# Mutations in a nanobody against an HTH tetR-type domain-containing protein

The binder, a 116-residue nanobody, covers a largely helical surface of a bacterial HTH tetR-type domain-containing protein, where small and hydrophobic residues lie among glutamines and glutamates.

Target sequence: MTLLNVAEPKPTRKGQASNAEVFRSAARLMVKKGYGGTSISDIAQAVGMTKAGLYHHIAGKQDLLFQILQHAHDEMERLVIEPAKQMGDPEHRLIEITRRHVRGILDGGLEFTLLYRERHHLDDAQQETIALRTRAYLALVGATLQELAMEGKLRDLDIQIGTIHLLKTISGIADWYPMFSEINEDHLVEQTVNFGLSAVLKR

Starting binder sequence: EVQLVESGGGQVETGGSLRLSCQASGSISSIDLMAWFRQRPGKEREFVATINLQTGRTTYGSSVKGRFTISRDNAKSTVYLQMNSLKPEDTAVYYCYAYLLYGSSWGQGTQVTVSS

Backbone model:
Amino acid sequence: MTLLNVAEPKPTRKGQASNAEVFRSAARLMVKKGYGGTSISDIAQAVGMTKAGLYHHIAGKQDLLFQILQHAHDEMERLVIEPAKQMGDPEHRLIEITRRHVRGILDGGLEFTLLYRERHHLDDAQQETIALRTRAYLALVGATLQELAMEGKLRDLDIQIGTIHLLKTISGIADWYPMFSEINEDHLVEQTVNFGLSAVLKR
Amino acid sequence: EVQLVESGGGQVETGGSLRLSCQASGSISSIDLMAWFRQRPGKEREFVATINLQTGRTTYGSSVKGRFTISRDNAKSTVYLQMNSLKPEDTAVYYCYAYLLYGSSWGQGTQVTVSS
């Protein structure tokens, strides 16, 4: 069973699938079958289009992967990063980063950031673009941990390594959660917050 | 890859004011947080103030809160520490610190001496 249950989107009566619906359907398919295992024909069929119709939305499979990753990062900024920047208390900010990131994986399209593992299919400029966006998020979390350290609230840990572990723990939910569908979503969010904060804060 | 240079230290009487500057150079776009620390005679280096450059939030050590203010200029290359109502206990070498995701950098320090 793949990381995510891929459901066929239902096109609207006007204009069939939107760009967002095309990208989401293709992303689900790529997660399920991998980049190399997903053909343009597979994607067109999943979104209810001809191949010619699909090419009005994308320039090709490589371009599609790049657009999926860009969209996932746009949603990360909207759902997690921008709200976190408004929070002054670093402990509260870390709680909200974690909560919003997990919720975004469950129902906000952030699960598709896992396709970062396919980035070697992108050209060098595309890879650099995605890497800069990933670094920006890592930097926000790392600076939050550094603030906690300066306040005497952080465990004795390497902040760079701690940041990477925390974010991999959160993002990895997209990889395993579909295999355990009986786990309540609100409970998963609370447990992930508790796990992540306990890993980095003194208690 | 980030170099920090402090300035503005010196001697001042109790109750006086002093403004420290820290100018950053090198890979300054990579700096996520800047801070001031100090080392008082015979003591360990201690936290004074920080500014998170991504959020604009500032935090202060309890012994300086209300008397010291950290700020930055709009060019993002310089941070300041405004020190008011200085006490002899504030006598220390003040260090600028920059946090980067993949490292950190310290300045050489500037001496502040507060006389009775």

Numbering is sequential along each chain and follows no antibody scheme. Initially, the binder's CDR2 lies against target Lys85, Gly88, Leu140, Glu147 and Glu151, while CDR3 covers the stretch from Leu138 to Gln146 and reaches Ile159 and Gln160. Framework and CDR residues surround target Met150. All structures and binding outcomes described here are computational predictions, not measurements.

Each candidate is compared with the parent sequence, the best design up to that point.

## T59L

With T59L in place, predicted binding is much stronger than for the starting sequence. In CDR2, Thr59 touches only target Glu151, whereas leucine also reaches Pro90 and Glu147. Its longer nonpolar side chain probably suits the proline ring and the glutamate methylenes. Elsewhere, binder Arg57 gains a hydrogen bond to the target Gln86 backbone, and binder Leu101 loses target Ala139. T59L is carried forward.

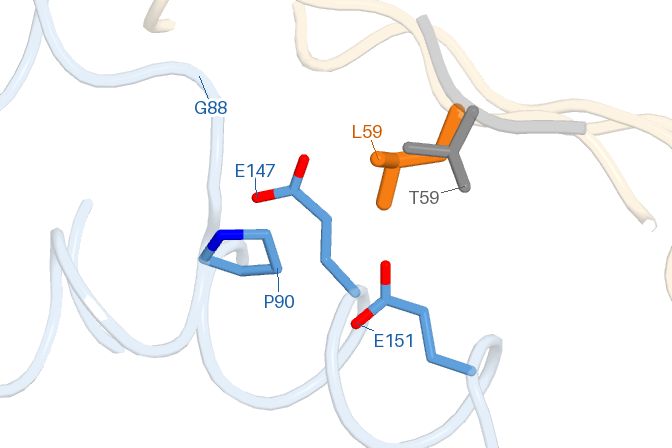
T59L beside target Pro90, Glu147 and Glu151, with the old side chain gray, the new one orange and target residues blue. These views use one predicted model apiece and draw its polar contacts as dashes; some don't hold up in repeat predictions, and the text doesn't count them.

## Q54Y and L59Y

Under Q54Y and L59Y, modelled binding deteriorates sharply. In the parent sequence, these CDR2 positions rest on target Leu140 and on Pro90, Glu147 and Glu151, respectively. The candidate cannot be placed reliably, so crowding by either aromatic ring is only a possibility. Neither mutation is kept.

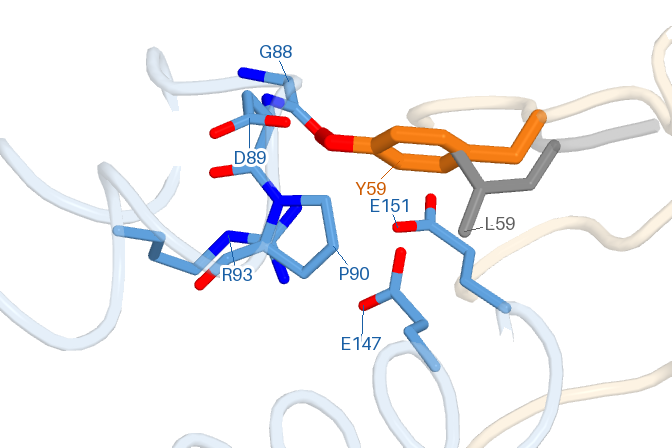
L59Y near target Pro90, Arg93, Glu147 and Glu151.

## N52W

Put simply, N52W is predicted to make the binder hold the target far less tightly. Asn52 in CDR2 lies against target Glu147 and hydrogen-bonds to it. No dependable arrangement emerges with tryptophan, whose bulk may be incompatible with this compact polar contact. Asn52 stays.

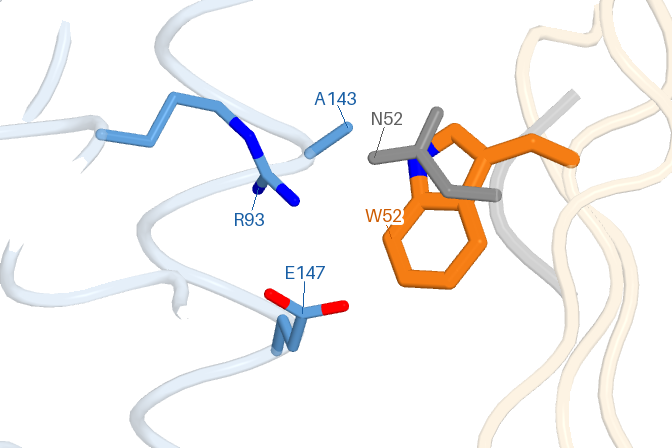
N52W with target Arg93, Ala143 and Glu147.

## T55I and L101F

Once T55I and L101F are introduced, the nanobody is expected to bind more tightly. In CDR2, Ile55 meets target Lys85 as threonine does. In CDR3, Leu101 contacts only target Leu138, while phenylalanine adds Ala139, Gly142, Gln160 and Thr163, although binder Tyr99 loses target Ile159. The ring's wider coverage is a plausible cause, but neither mutation is tested alone. Both enter the parent sequence.

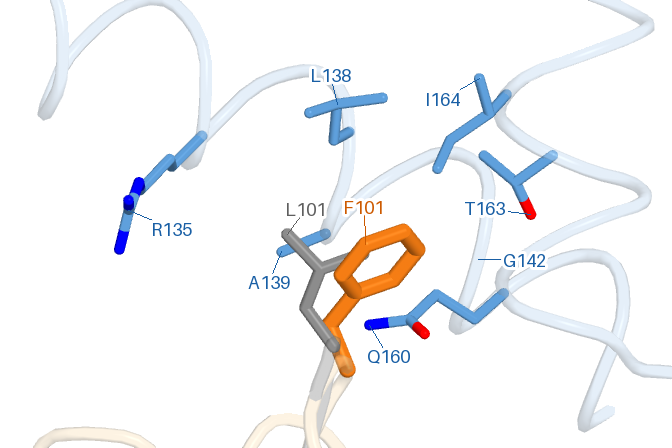
L101F among target Leu138, Ala139, Gly142, Gln160 and Thr163.

## I55P and Y99F

For predicted binding, I55P with Y99F is strongly detrimental. Binder Pro55 still touches target Lys85, and Phe99 in CDR3 keeps target Gly142, Ala143 and Gln146 while adding Ile159. These contacts do not explain the loss; proline may strain CDR2, or the tyrosine hydroxyl may matter. The pair is discarded.

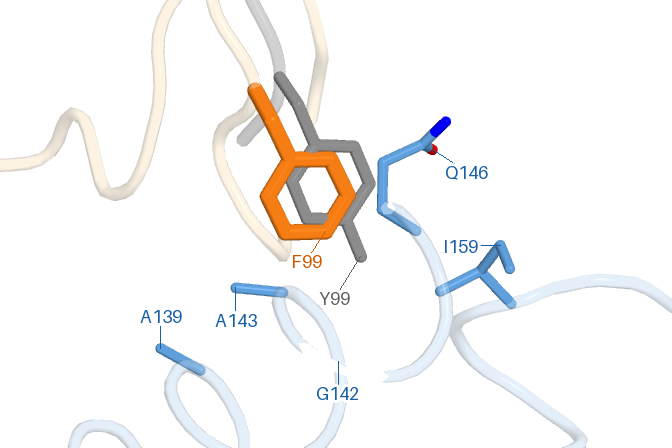
Y99F beside target Gly142, Ala143, Gln146 and Ile159.

## L33I

With L33I in place, computed binding is weaker than for the parent sequence. Leu33 in CDR1 spans target Ala143, Gln146, Glu147 and Met150, and isoleucine keeps all but Glu147. Because the side chains are isomers, shape probably matters here, with branching next to the backbone fitting less well. Leu33 is retained.

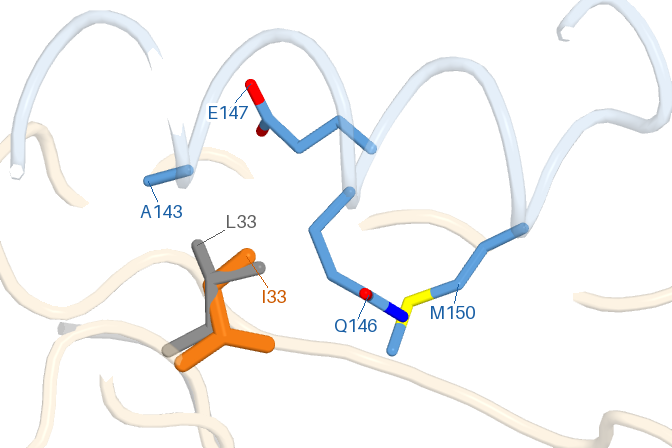
L33I against target Ala143, Gln146, Glu147 and Met150.

## A35S and L59V

With A35S and L59V, predicted binding deteriorates greatly. Ala35 in CDR1 sits against target Met150, which the more polar serine only grazes. Binder Val59 keeps target Glu151 but loses Pro90 and Glu147, resembling the original threonine. Either loss of nonpolar contact could contribute. Binder Arg57 gains a salt bridge to target Glu151 and a hydrogen bond to the Gly88 backbone, apparently without compensating. Neither mutation is adopted.

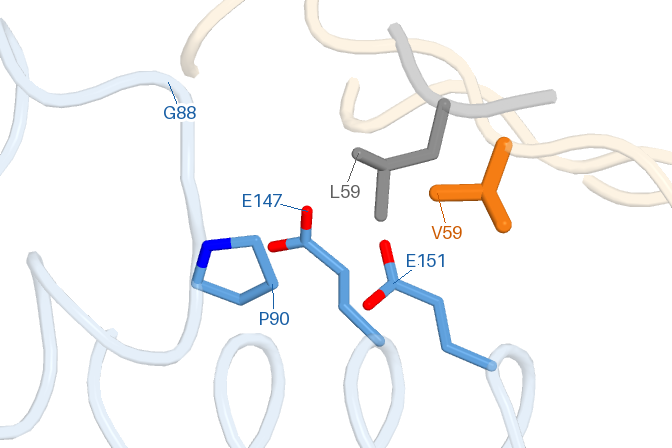
L59V near target Gly88, Pro90, Glu147 and Glu151.

## D32I and Q54L

Together, D32I and Q54L are predicted to make the binder grip the target more tightly. Asp32 in CDR1 hardly reaches target Ala139 and Ala143, whereas isoleucine settles on both. Binder Gln54 only brushes target Lys85, while leucine engages Ala139 and Leu140. Nonpolar side chains plausibly suit this hydrophobic patch, though their separate effects are unresolved. Binder Arg57 gains packing against target Gln86, while binder Tyr99 and Phe101 give up Ala143 and Ala139, respectively. Both mutations are carried forward.

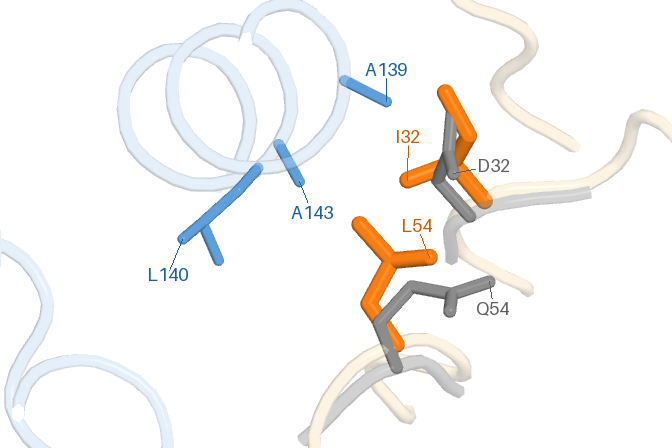
Q54L and D32I with target Ala139, Leu140 and Ala143.

## I32E

Once I32E is introduced, modelled binding is about as tight as before. Binder Glu32 keeps target Ala139 but loses Ala143, which binder Tyr99 picks up. Binder Asn52 adds packing against target Glu147, and binder Tyr102 loses target Gln160. Position 32 therefore seems not to require a hydrophobic residue. The parent sequence keeps Ile32.

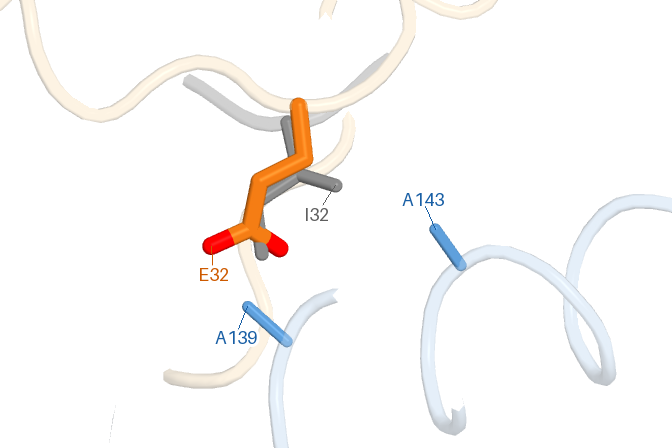
I32E beside target Ala139 and Ala143.

## R57L

For predicted binding, R57L is essentially neutral. Arg57 in CDR2 hydrogen-bonds to the backbone of target Lys85 and Gln86 and lies against Gln86 and Gly88. Leucine merely skims this segment, suggesting that the arginine's interactions add little net stability, perhaps because water competes for them. Arg57 remains.

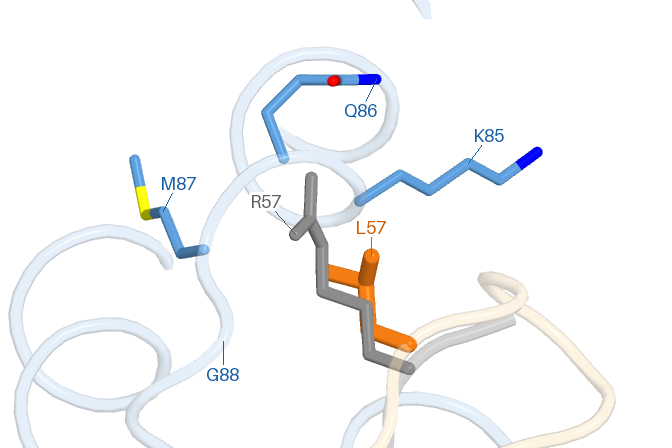
R57L alongside target Lys85, Gln86, Met87 and Gly88.

## Y99H and Y102F

With Y99H and Y102F in place, binding is expected to be much weaker. In CDR3, His99 hydrogen-bonds to target Gln146 but lacks tyrosine's contacts with Gly142 and Ile159, while Phe102 preserves the Gln160 contact. Binder Leu33 also loses target Ala143 and Glu147, and binder Arg57 its packing against Gln86. The smaller ring at 99 may cover too little surface, but Y102F could contribute too. Both tyrosines stay.

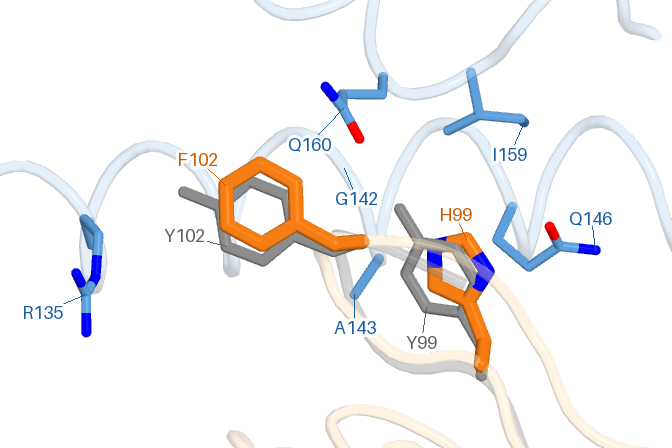
Y99H and Y102F near target Gly142, Gln146, Ile159 and Gln160.

## I32A and N52S

Computed binding falls steeply with I32A and N52S. Binder Ala32 scarcely meets target Ala139 and Ala143, and binder Ser52 loses the hydrogen bond to target Glu147. Both side chains may be too short, although their effects cannot be separated. Other contacts shift: binder Leu33 and Leu59 lose target Glu147 and Pro90, respectively, while binder Ile55 gains target Arg93. The parent sequence is unchanged.

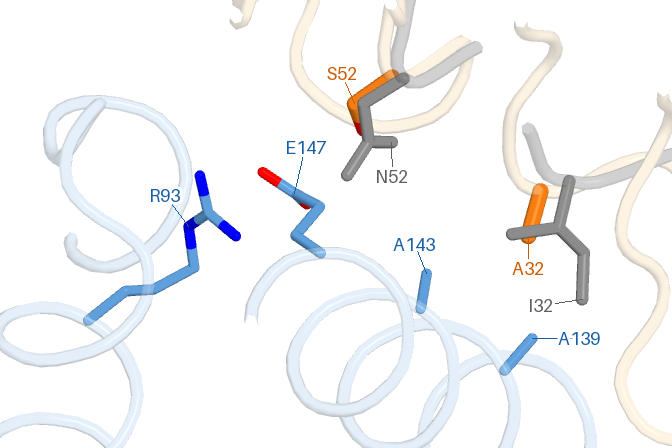
I32A and N52S with target Arg93, Ala139, Ala143 and Glu147.

## L33M and T50E

L33M and T50E are predicted to make the binder attach far less tightly. In the parent sequence, Leu33 contacts target Ala143, Gln146 and Glu147, and Thr50 in CDR2 adjoins target Met150. The candidate's placement is too uncertain to assign contacts. A charge beside the target methionine may be costly, as may losing leucine's shape. Both mutations are dropped.

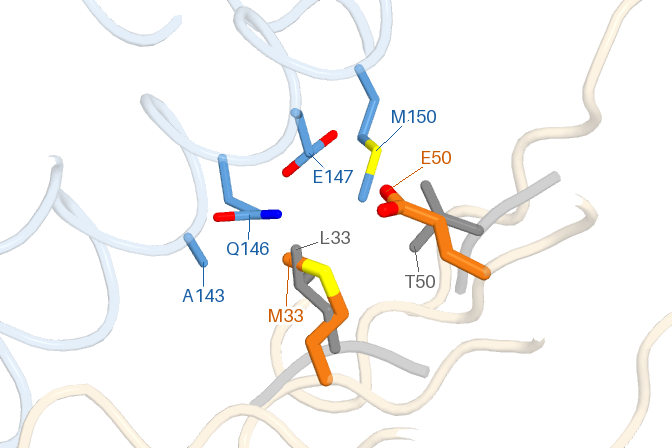
L33M and T50E near target Ala143, Gln146, Glu147 and Met150.

## A35I

Once A35I is introduced, the nanobody becomes a much weaker binder in the prediction. Isoleucine contacts target Met150 as alanine does, but binder Tyr97 loses its own contact with that residue. The larger side chain probably crowds the pocket around the methionine. Ala35 is retained.

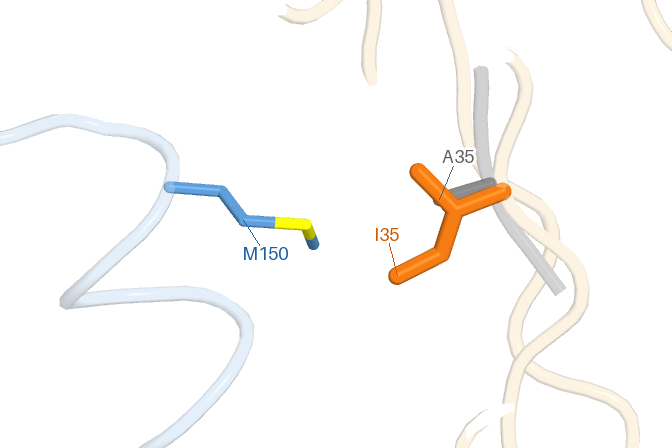
A35I beside target Met150.

## L33V and F101M

For modelled binding, L33V with F101M is highly detrimental. Binder Val33 keeps target Ala143 and Gln146 but loses Glu147, as isoleucine does. Binder Met101 keeps target Leu138, Gln160 and Thr163 but loses Gly142, which a flat ring may cover better. Binder Arg57 also releases target Gln86, while binder Asn52 gains packing against Glu147. Either mutation could be responsible, and neither is kept.

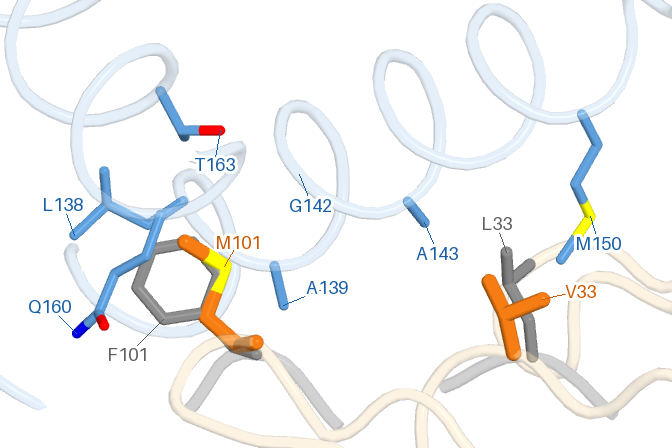
F101M and L33V among target Leu138, Gly142, Ala143, Gln146, Gln160 and Thr163.

## The final design and the target's preferences

The best design carries D32I, Q54L, T55I, T59L and L101F. It has a confidently modelled interface and is predicted to bind far better than the starting sequence.

Final binder sequence: EVQLVESGGGQVETGGSLRLSCQASGSISSIILMAWFRQRPGKEREFVATINLLIGRTLYGSSVKGRFTISRDNAKSTVYLQMNSLKPEDTAVYYCYAYLFYGSSWGQGTQVTVSS

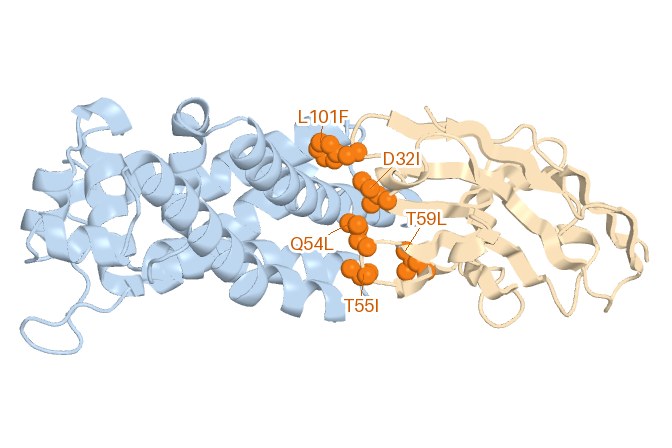
The final complex, with the target pale blue, the binder pale orange and side chains that differ from the start as orange spheres.

The predictions favor closely fitted nonpolar coverage of the target helices. The clearest case is binder Leu59, which spans target Pro90, Glu147 and Glu151. Paired mutations support Phe101 over target Leu138 and Gly142 together with Ile55 at Lys85, and Leu54 with Ile32 over target Ala139, Leu140 and Ala143. Binder position 32 also accepts glutamate, and position 57 leucine.

They also favor preserving the pocket that binder Ala35, Phe37, Phe47, Thr50 and Tyr97 form around target Met150, along with binder Leu33 and the hydrogen bond from Asn52 to target Glu147. Bulky residues at binder positions 35 and 52, and branching near the backbone at 33, are best avoided. With the caution that the evidence comes from paired mutations, the predictions also favor keeping binder Tyr99 and Tyr102 and avoiding glutamate at 50, proline at 55 and tyrosine at 54 or 59.